# Fitting a minibinder to a (2Fe-2S)-binding protein

The surface this binder covers is made mostly of loops, with a few strand residues among them. Arginines and lysines are scattered across it, alongside a valine, a methionine, a leucine and a phenylalanine. It belongs to a (2Fe-2S)-binding protein from Rhizorhabdus dicambivorans, possibly shown here as a single domain.

Target sequence: MLAADRQSHPMPGEIVPEQKFVPTISFTDVPSGKYVRHVVEGHDLLISRLRDDIYVVENLCSHQRQPLARGRIVGGSIACPVHGGMFDLRTGCAVKFPASRPIRIYASRVVDGIVEVDVGGA

The starting 93-residue minibinder: SEAERLFFRLDKRVKELAGELSEYVEVAGPINGDEVKVYRNPGLNDDYDDWRMIVLDLEAQRELLEELEKISSSEELMRVLEEFERKYGRPLQ

This is the structural model for those sequences.
Amino acid sequence: MLAADRQSHPMPGEIVPEQKFVPTISFTDVPSGKYVRHVVEGHDLLISRLRDDIYVVENLCSHQRQPLARGRIVGGSIACPVHGGMFDLRTGCAVKFPASRPIRIYASRVVDGIVEVDVGGA
Amino acid sequence: SEAERLFFRLDKRVKELAGELSEYVEVAGPINGDEVKVYRNPGLNDDYDDWRMIVLDLEAQRELLEELEKISSSEELMRVLEEFERKYGRPLQ
Repeated sequence: MLAADRQSHPMPGEIVPEQKFVPTISFTDVPSGKYVRHVVEGHDLLISRLRDDIYVVENLCSHQRQPLARGRIVGGSIACPVHGGMFDLRTGCAVKFPASRPIRIYASRVVDGIVEVDVGGA
Repeated sequence: SEAERLFFRLDKRVKELAGELSEYVEVAGPINGDEVKVYRNPGLNDDYDDWRMIVLDLEAQRELLEELEKISSSEELMRVLEEFERKYGRPLQ
């Protein structure tokens, strides 16, 4: 099933969201409960690990467009270091005032020990 | 609103009590209603598996604040939160 290893190929005429998985960092570079900032193709990412699952969010707090880097992880969420707003790393949803709008999340996968992130269009 | 005022009082009181433990406890909310979440890591570490979460409606928030106003130390804070986990604990996501 060679044609299906990255996906099911769409039927002709079928509209499929564009995907573009790009390699980033090794899975082992992200200890559980931690994240690593990574910039790839103009996307400023926080690549986090919760147990054995990778979650990728934009390094941008939706409150006042401040970087989330240097924020700490609290129970599966990241706290903005500037105003203390928090976001769920799995969903991007705001979970602590003054955060109210979600942050961008990115699909990710692990291939041969490397975290790949879908930076395809919106 | 009462939810916002109660959240700010809880958040402030927890920060006052936490002291050196401030990175291991956090009050979150209120978003999408009047619920507040309180996270704590009794292991005092960076291990995701050691985080605990409680979810509190308005009445449980008032109950917690009443208890927190009676205490003065981070050790007491963690003990009170452990008791509240028995009633209001939820699995992490």

Every structure and outcome here was computed, and nothing was measured. In each trial, a script mutated the current lead, the best design so far, and the variant was compared with it.

## The first strand and its neighbors

Trial 1 made E23Y+E26W+D46E+Q93D. On the binder's first strand, E26 had formed salt bridges with target R72 and K96 and touched V74 and M86. In the loops, E23 had a backbone hydrogen bond with target R72, D46 paired with K34, and Q93 met R90. Predicted affinity was badly compromised. E46 kept its salt bridge, but W26 formed none, Y23 merely leaned on R72, and D93 only grazed R90. Several polar links went at once, so no single mutation can be blamed.

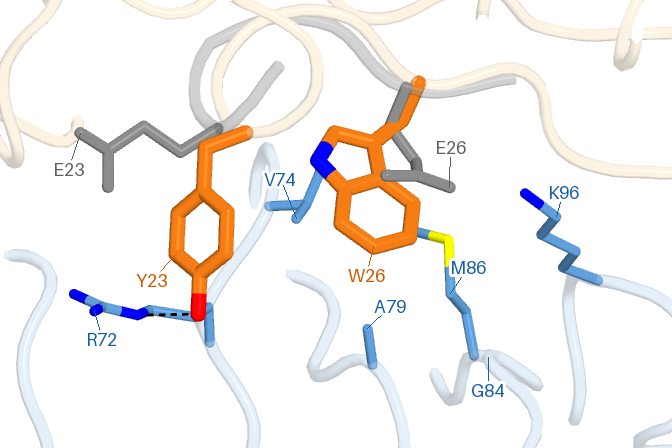
E26W and E23Y near target R72, V74, M86 and K96, with old side chains gray, new ones orange and target residues blue. These views use one predicted model apiece and draw its polar contacts as dashes; the text follows the consensus of the predictions, so the two can differ.

Trial 2 made F8M in the first helix, where the binder's phenylalanine had rested against target F97. As a result, predicted affinity was neither gained nor lost. M8 hardly reached F97, but the binder's F7 picked up that contact and may have compensated.

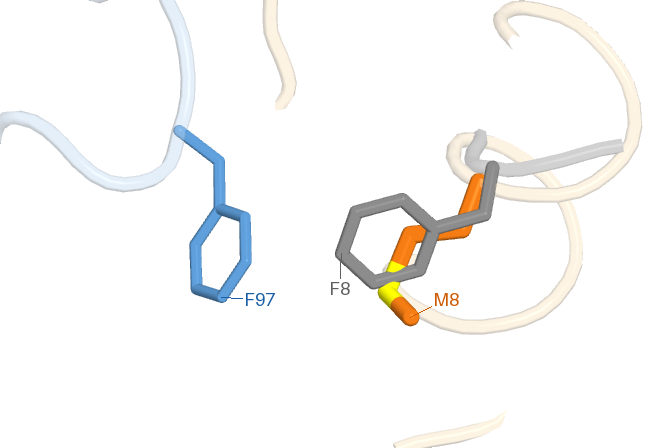
F8M beside target F97.

Trial 3 made E26V, replacing the glutamate that bridged target R72 and K96 while lying over V74 and M86. In this variant, the modelled hold on the target was stronger, and it became the current lead. V26 gave up both salt bridges and kept the nonpolar contacts. A compact side chain that favors strands probably suited this greasy patch better than a charge did.

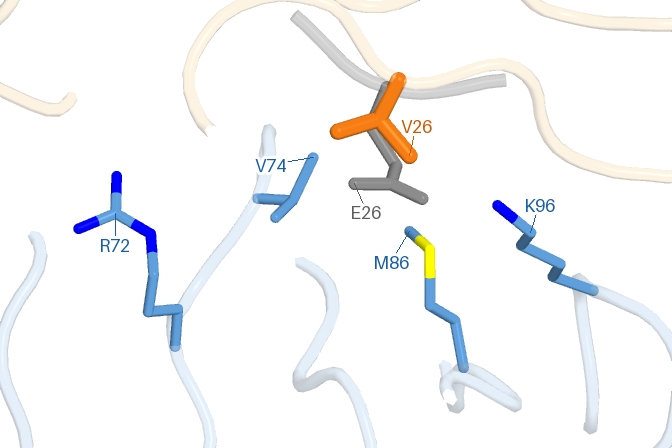
E26V among target R72, V74, M86 and K96.

Trial 4 made A28W+Y39W. The binder's A28, on the first strand, had touched target M86 and K96, while Y39, on the second, covered V74, G75 and M86. Predicted affinity was severely compromised. The complex could not be modelled reliably, so the new contacts are unknown, though two tryptophans may have crowded the space around M86.

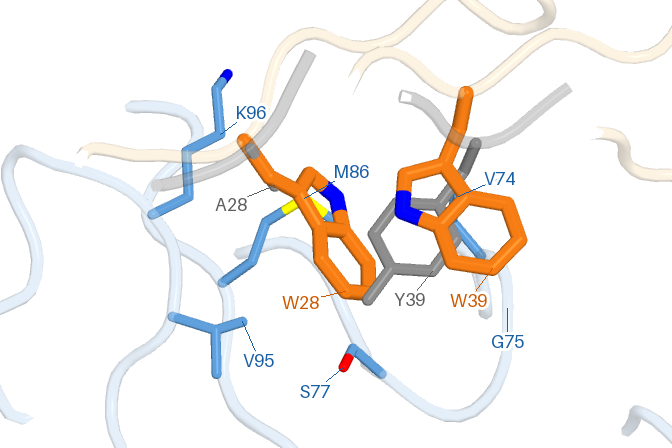
A28W and Y39W near target V74, G75, M86 and K96.

Trial 5 made E23Y+A28M+Y48H+W51F. E23 now had a salt bridge with target R72, and A28 still met M86 and K96. In a binder loop, Y48 lay against target L50 and R51, and W51 against V74 and G75. These mutations cost a great deal of predicted affinity. Y23 touched and hydrogen-bonded to R72 without the charge pairing, and M28 reached V74, M86 and V95. H48 met only G33, F51 only V74, and the binder's Y39 lost M86. Coverage seems to have thinned in several places.

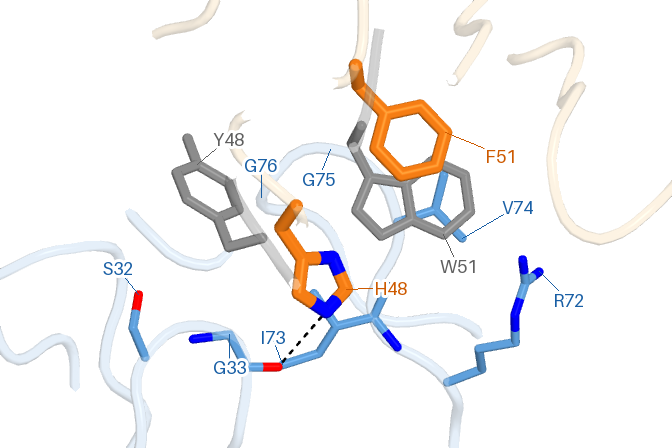
Y48H and W51F near target G33, V74 and G75.

## The binder's loops

Trial 6 made I31S+D49E. The binder's I31 had touched target A94, V95 and K96, and D49 had paired with R51. The variant's computed hold was essentially unchanged, and the lead stayed. S31 only brushed A94 and V95, while E49 kept the salt bridge and also lay along R51. Either the isoleucine mattered little or the two changes offset each other.

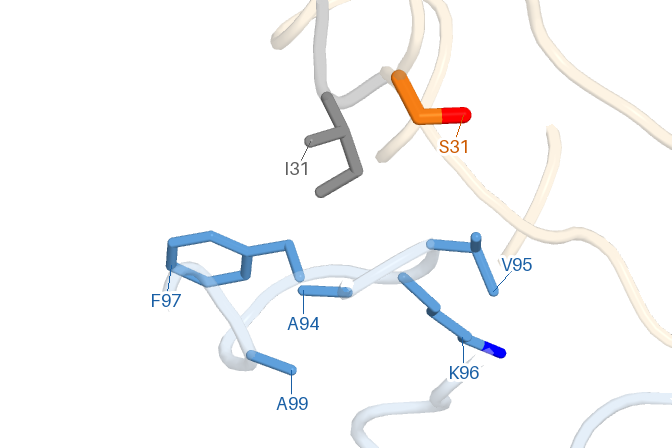
I31S near target A94, V95 and K96.

Trial 7 made Y48I, replacing the binder's ring against target L50 and R51. Predicted affinity was compromised. I48 kept both partners and added G33, so the contacts do not explain the decline.

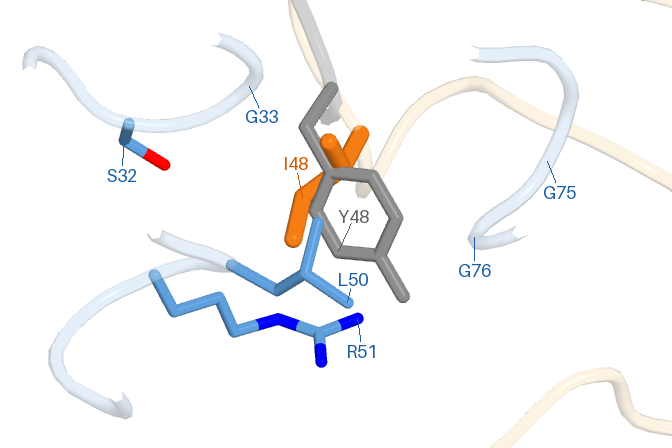
Y48I near target G33, L50 and R51.

## The first helix and the target's K96 loop

Trial 8 made F8I, again changing the helix residue that met target F97. Affinity was predicted to be neither gained nor lost. I8 had no lasting contact with the target, and the binder's E4 touched F97 instead. Together with F8M, this suggests that the ring at position 8 was dispensable.

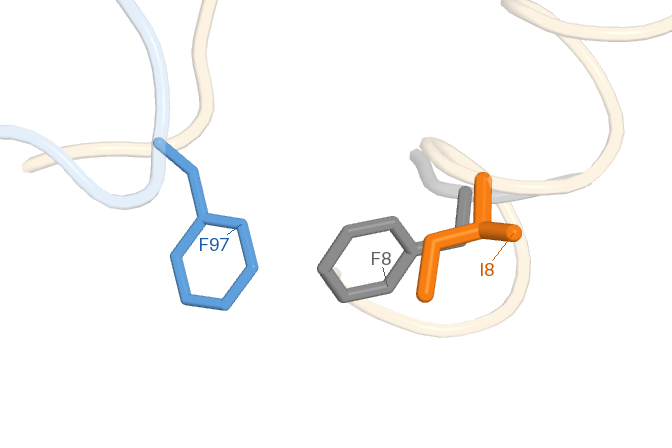
F8I beside target F97.

Trial 9 made D11S, at a helix aspartate that had formed a salt bridge with target K96. In this variant, the predicted hold was weaker. S11 made no steady link to the target. The binder's K15 no longer sat close to the like-charged K96, but that relief apparently did not make up for the lost pairing.

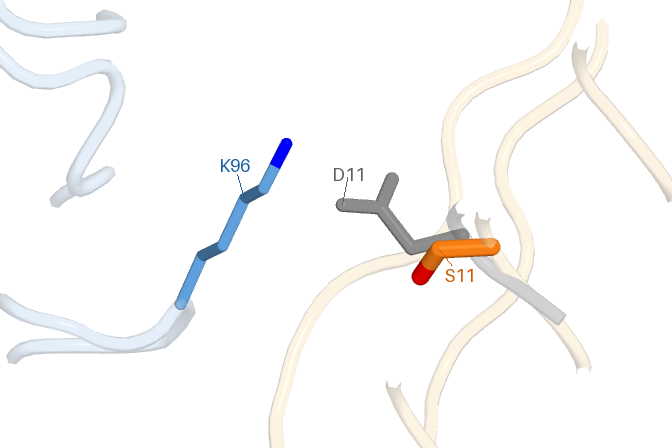
D11S beside target K96.

Trial 10 made F7L+E23Y. The binder's F7 had leaned on target K96, and E23 had paired with R72. Computed affinity was heavily compromised. L7 fell out of contact, Y23 again touched and hydrogen-bonded to R72 without a salt bridge, and the binder's A28 and I31 both lost K96. Every variant carrying E23Y fared poorly, which casts suspicion on it, though it was never tried alone.

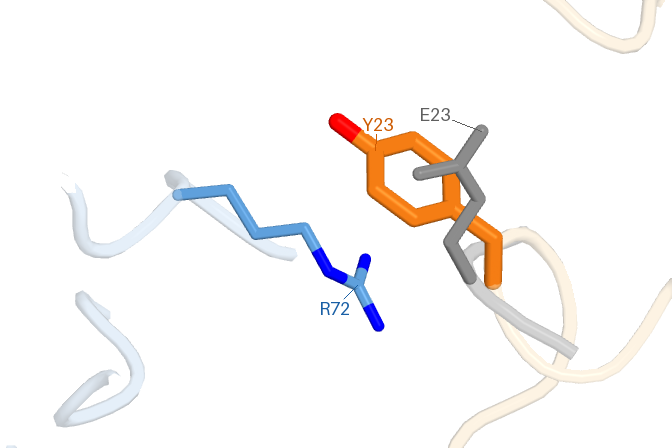
E23Y beside target R72.

## Around target M86, V95 and F97

Trial 11 made A28R+L92F. The binder's A28 had sat against target M86 and K96, and L92, near the end of the chain, against G75. The result was a large loss of predicted affinity. No dependable binding arrangement emerged. A long, positive arginine beside K96 is a plausible culprit, but the bulkier F92 cannot be excluded.

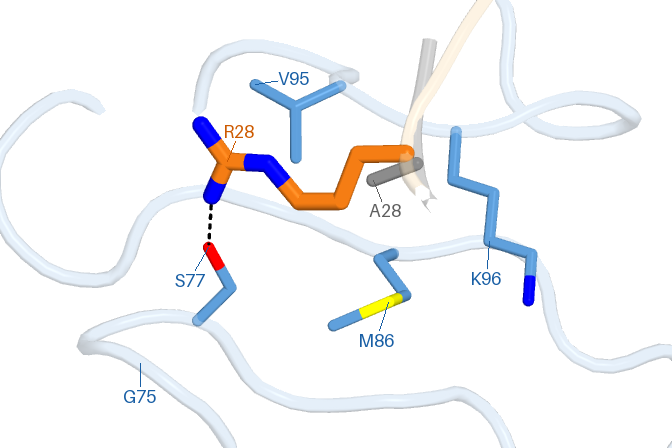
A28R near target M86, V95 and K96.

Trial 12 made V26I+G29W+I31V+Q93Y. The binder's V26 had touched target V74 and M86, and G29, just past the strand, had shared a backbone hydrogen bond with V95. I31 had covered A94 through K96, and Q93 had hydrogen-bonded to R90. The modelled hold was far weaker. I26 traded M86 for K96, W29 lay against F97 and bonded to its backbone, V31 traded K96 for S100, and Y93 scarcely met R90. The helix lost its contacts with K96 too, perhaps because the added bulk shifted the binder.

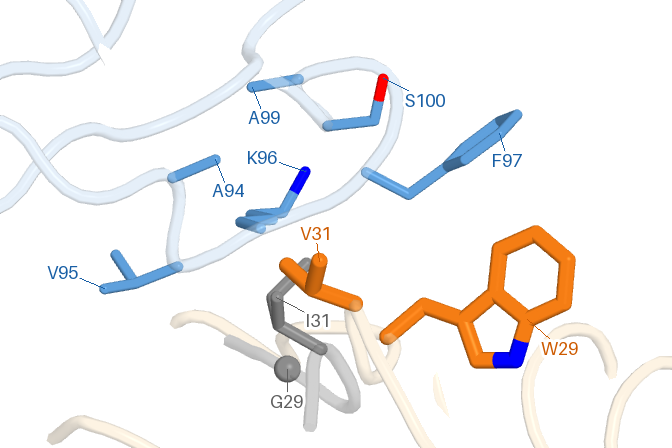
I31V and G29W near target A94, V95, K96, F97 and S100.

Trial 13 made G29L+Y39F+R40Y+L44G. The binder's G29 had bonded to the backbone of target V95, and Y39 had covered V74, G75 and M86. R40, on the second strand, and L44, in a loop, had no consistent target partners. Predicted affinity was improved, and all four mutations entered the current lead.

L29 bonded to the backbone of target F97 and nestled against that residue, F39 kept the tyrosine's contacts, and Y40 and G44 stayed off the interface. The binder's I31 gained target S100, while D11 lost its salt bridge and K15 left the vicinity of K96. Better nonpolar packing may explain the gain, but no mutation was isolated, and W29 had made similar contacts in a much poorer variant.

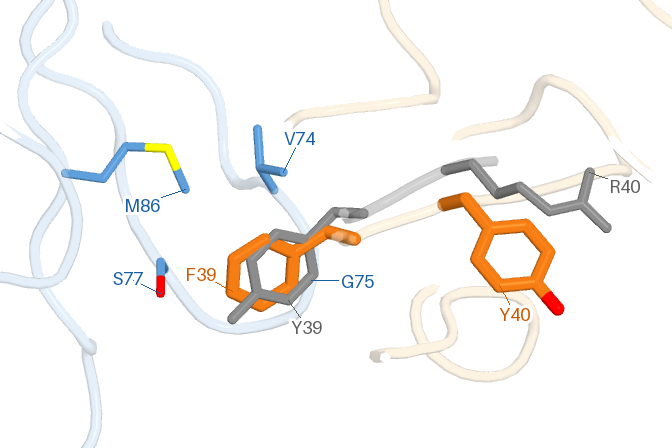
Y39F and R40Y, with target V74, G75, S77 and M86.

Trial 14 made F8E+L29G+P30D+I31P. The binder's F8 and L29 had both touched target F97, P30 had met V95, and I31 had met S100. Much predicted affinity was lost as a result. E8 left the interface, G29 kept only the backbone bond, and D30 barely reached V95, although P31 touched A94, V95, K96 and S100. Uncovering F97 while reshaping the loop probably hurt, and the binder's V26 and F39 also lost M86 and G75, respectively.

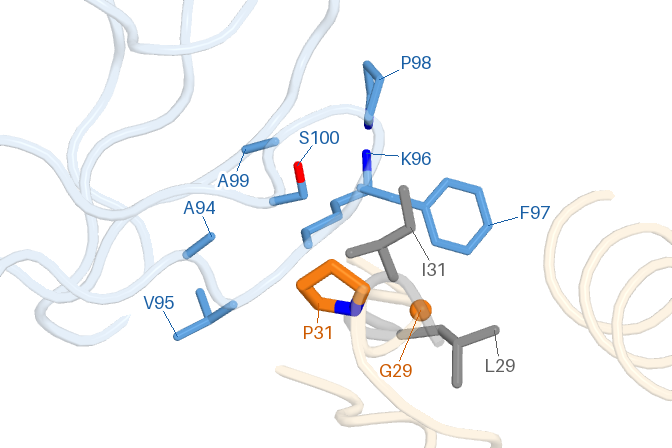
I31P and L29G along the target loop from A94 to S100.

## The target's L50 and S100 regions

Trial 15 made Y48I+Q93L. The binder's Y48 had rested on target L50 and R51, and its terminal Q93 on R90. The predicted hold was stronger, and this pair became part of the current lead. I48 touched L50, R51 and G75, while L93 spanned L50, R51 and R90. Y48I alone had been unfavorable in an earlier lead, so the leucine likely drove the gain, perhaps using room that the tyrosine had vacated.

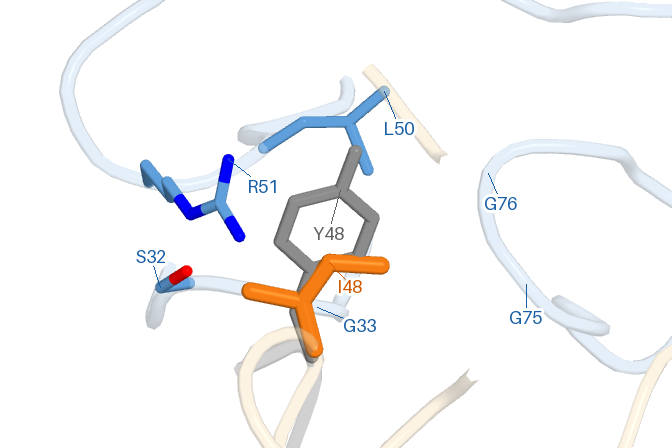
Y48I near target L50, R51 and G75.

Trial 16 made L93N, changing the binder residue that spanned target L50, R51 and R90. Predicted affinity was sharply compromised. N93 kept only R90, and farther away the binder's F7 and V27 lost their links to K96. This single change supports the idea that position 93 needs a nonpolar side chain, which can lie against L50 and the carbon stems of the arginines.

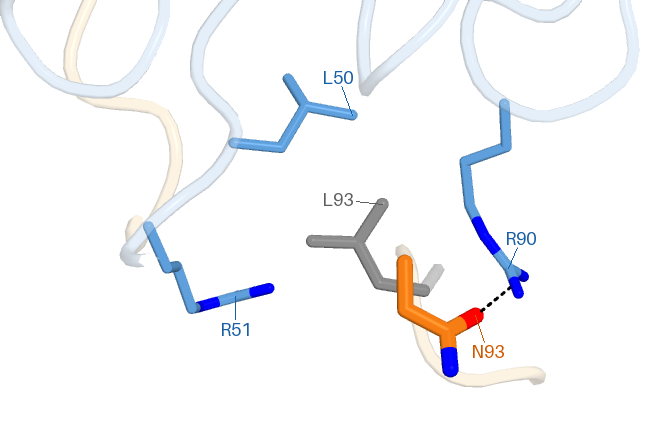
L93N among target L50, R51 and R90.

Trial 17 made I31F, at a binder loop residue that by now touched target S100. Computed affinity showed no real gain or loss, so the lead stayed. F31 kept S100 and added F97, with no evident benefit from the extra contact.

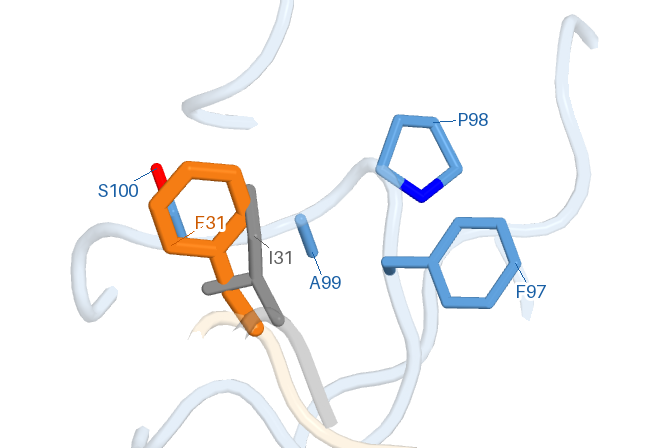
I31F near target F97 and S100.

## What this target wants from a binder

The best design came from trial 15 and carried E26V+G29L+Y39F+R40Y+L44G+Y48I+Q93L. Its predicted binding was far better than the starting design's, and its interface was modelled with confidence.

Final sequence: SEAERLFFRLDKRVKELAGELSEYVVVALPINGDEVKVFYNPGGNDDIDDWRMIVLDLEAQRELLEELEKISSSEELMRVLEEFERKYGRPLL

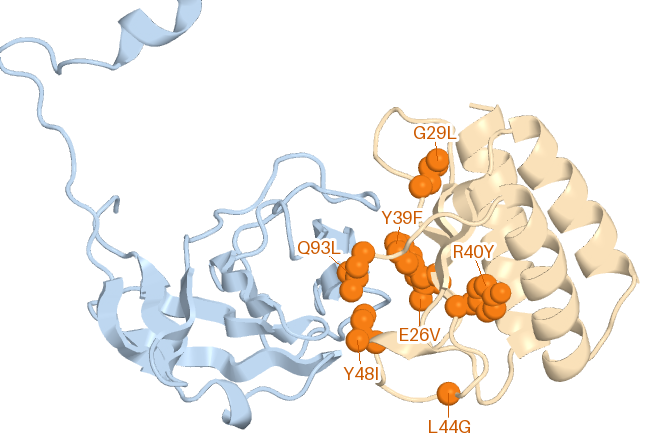
The whole final complex, with the target pale blue, the binder pale orange and side chains that differ from the start as orange spheres.

The predictions favor nonpolar coverage of two target patches. Over V74, G75 and M86, they favor a compact valine at binder position 26, accompanied by aromatic F39 and W51. At target L50, R51 and R90, they favor leucine at binder position 93, with isoleucine at 48 helpful only in its company. These choices at 26 and 93 have the clearest support from single mutations.

Along the target's K96 and F97, the best model used backbone hydrogen bonds from binder V27 and L29, a small A28, and packing from F7 and L29. Acidic binder residues E23, D46 and D49 paired with target R72, K34 and R51. D11 seemed useful while it paired with K96, though the final design did without that bridge. Binder positions 8 and 31 tolerated several side chains.

The predictions argue against asparagine at binder position 93 and against removing D11 while its salt bridge is intact. Larger residues at 28 and tyrosine at 23 also look risky, although both were tried only alongside other mutations.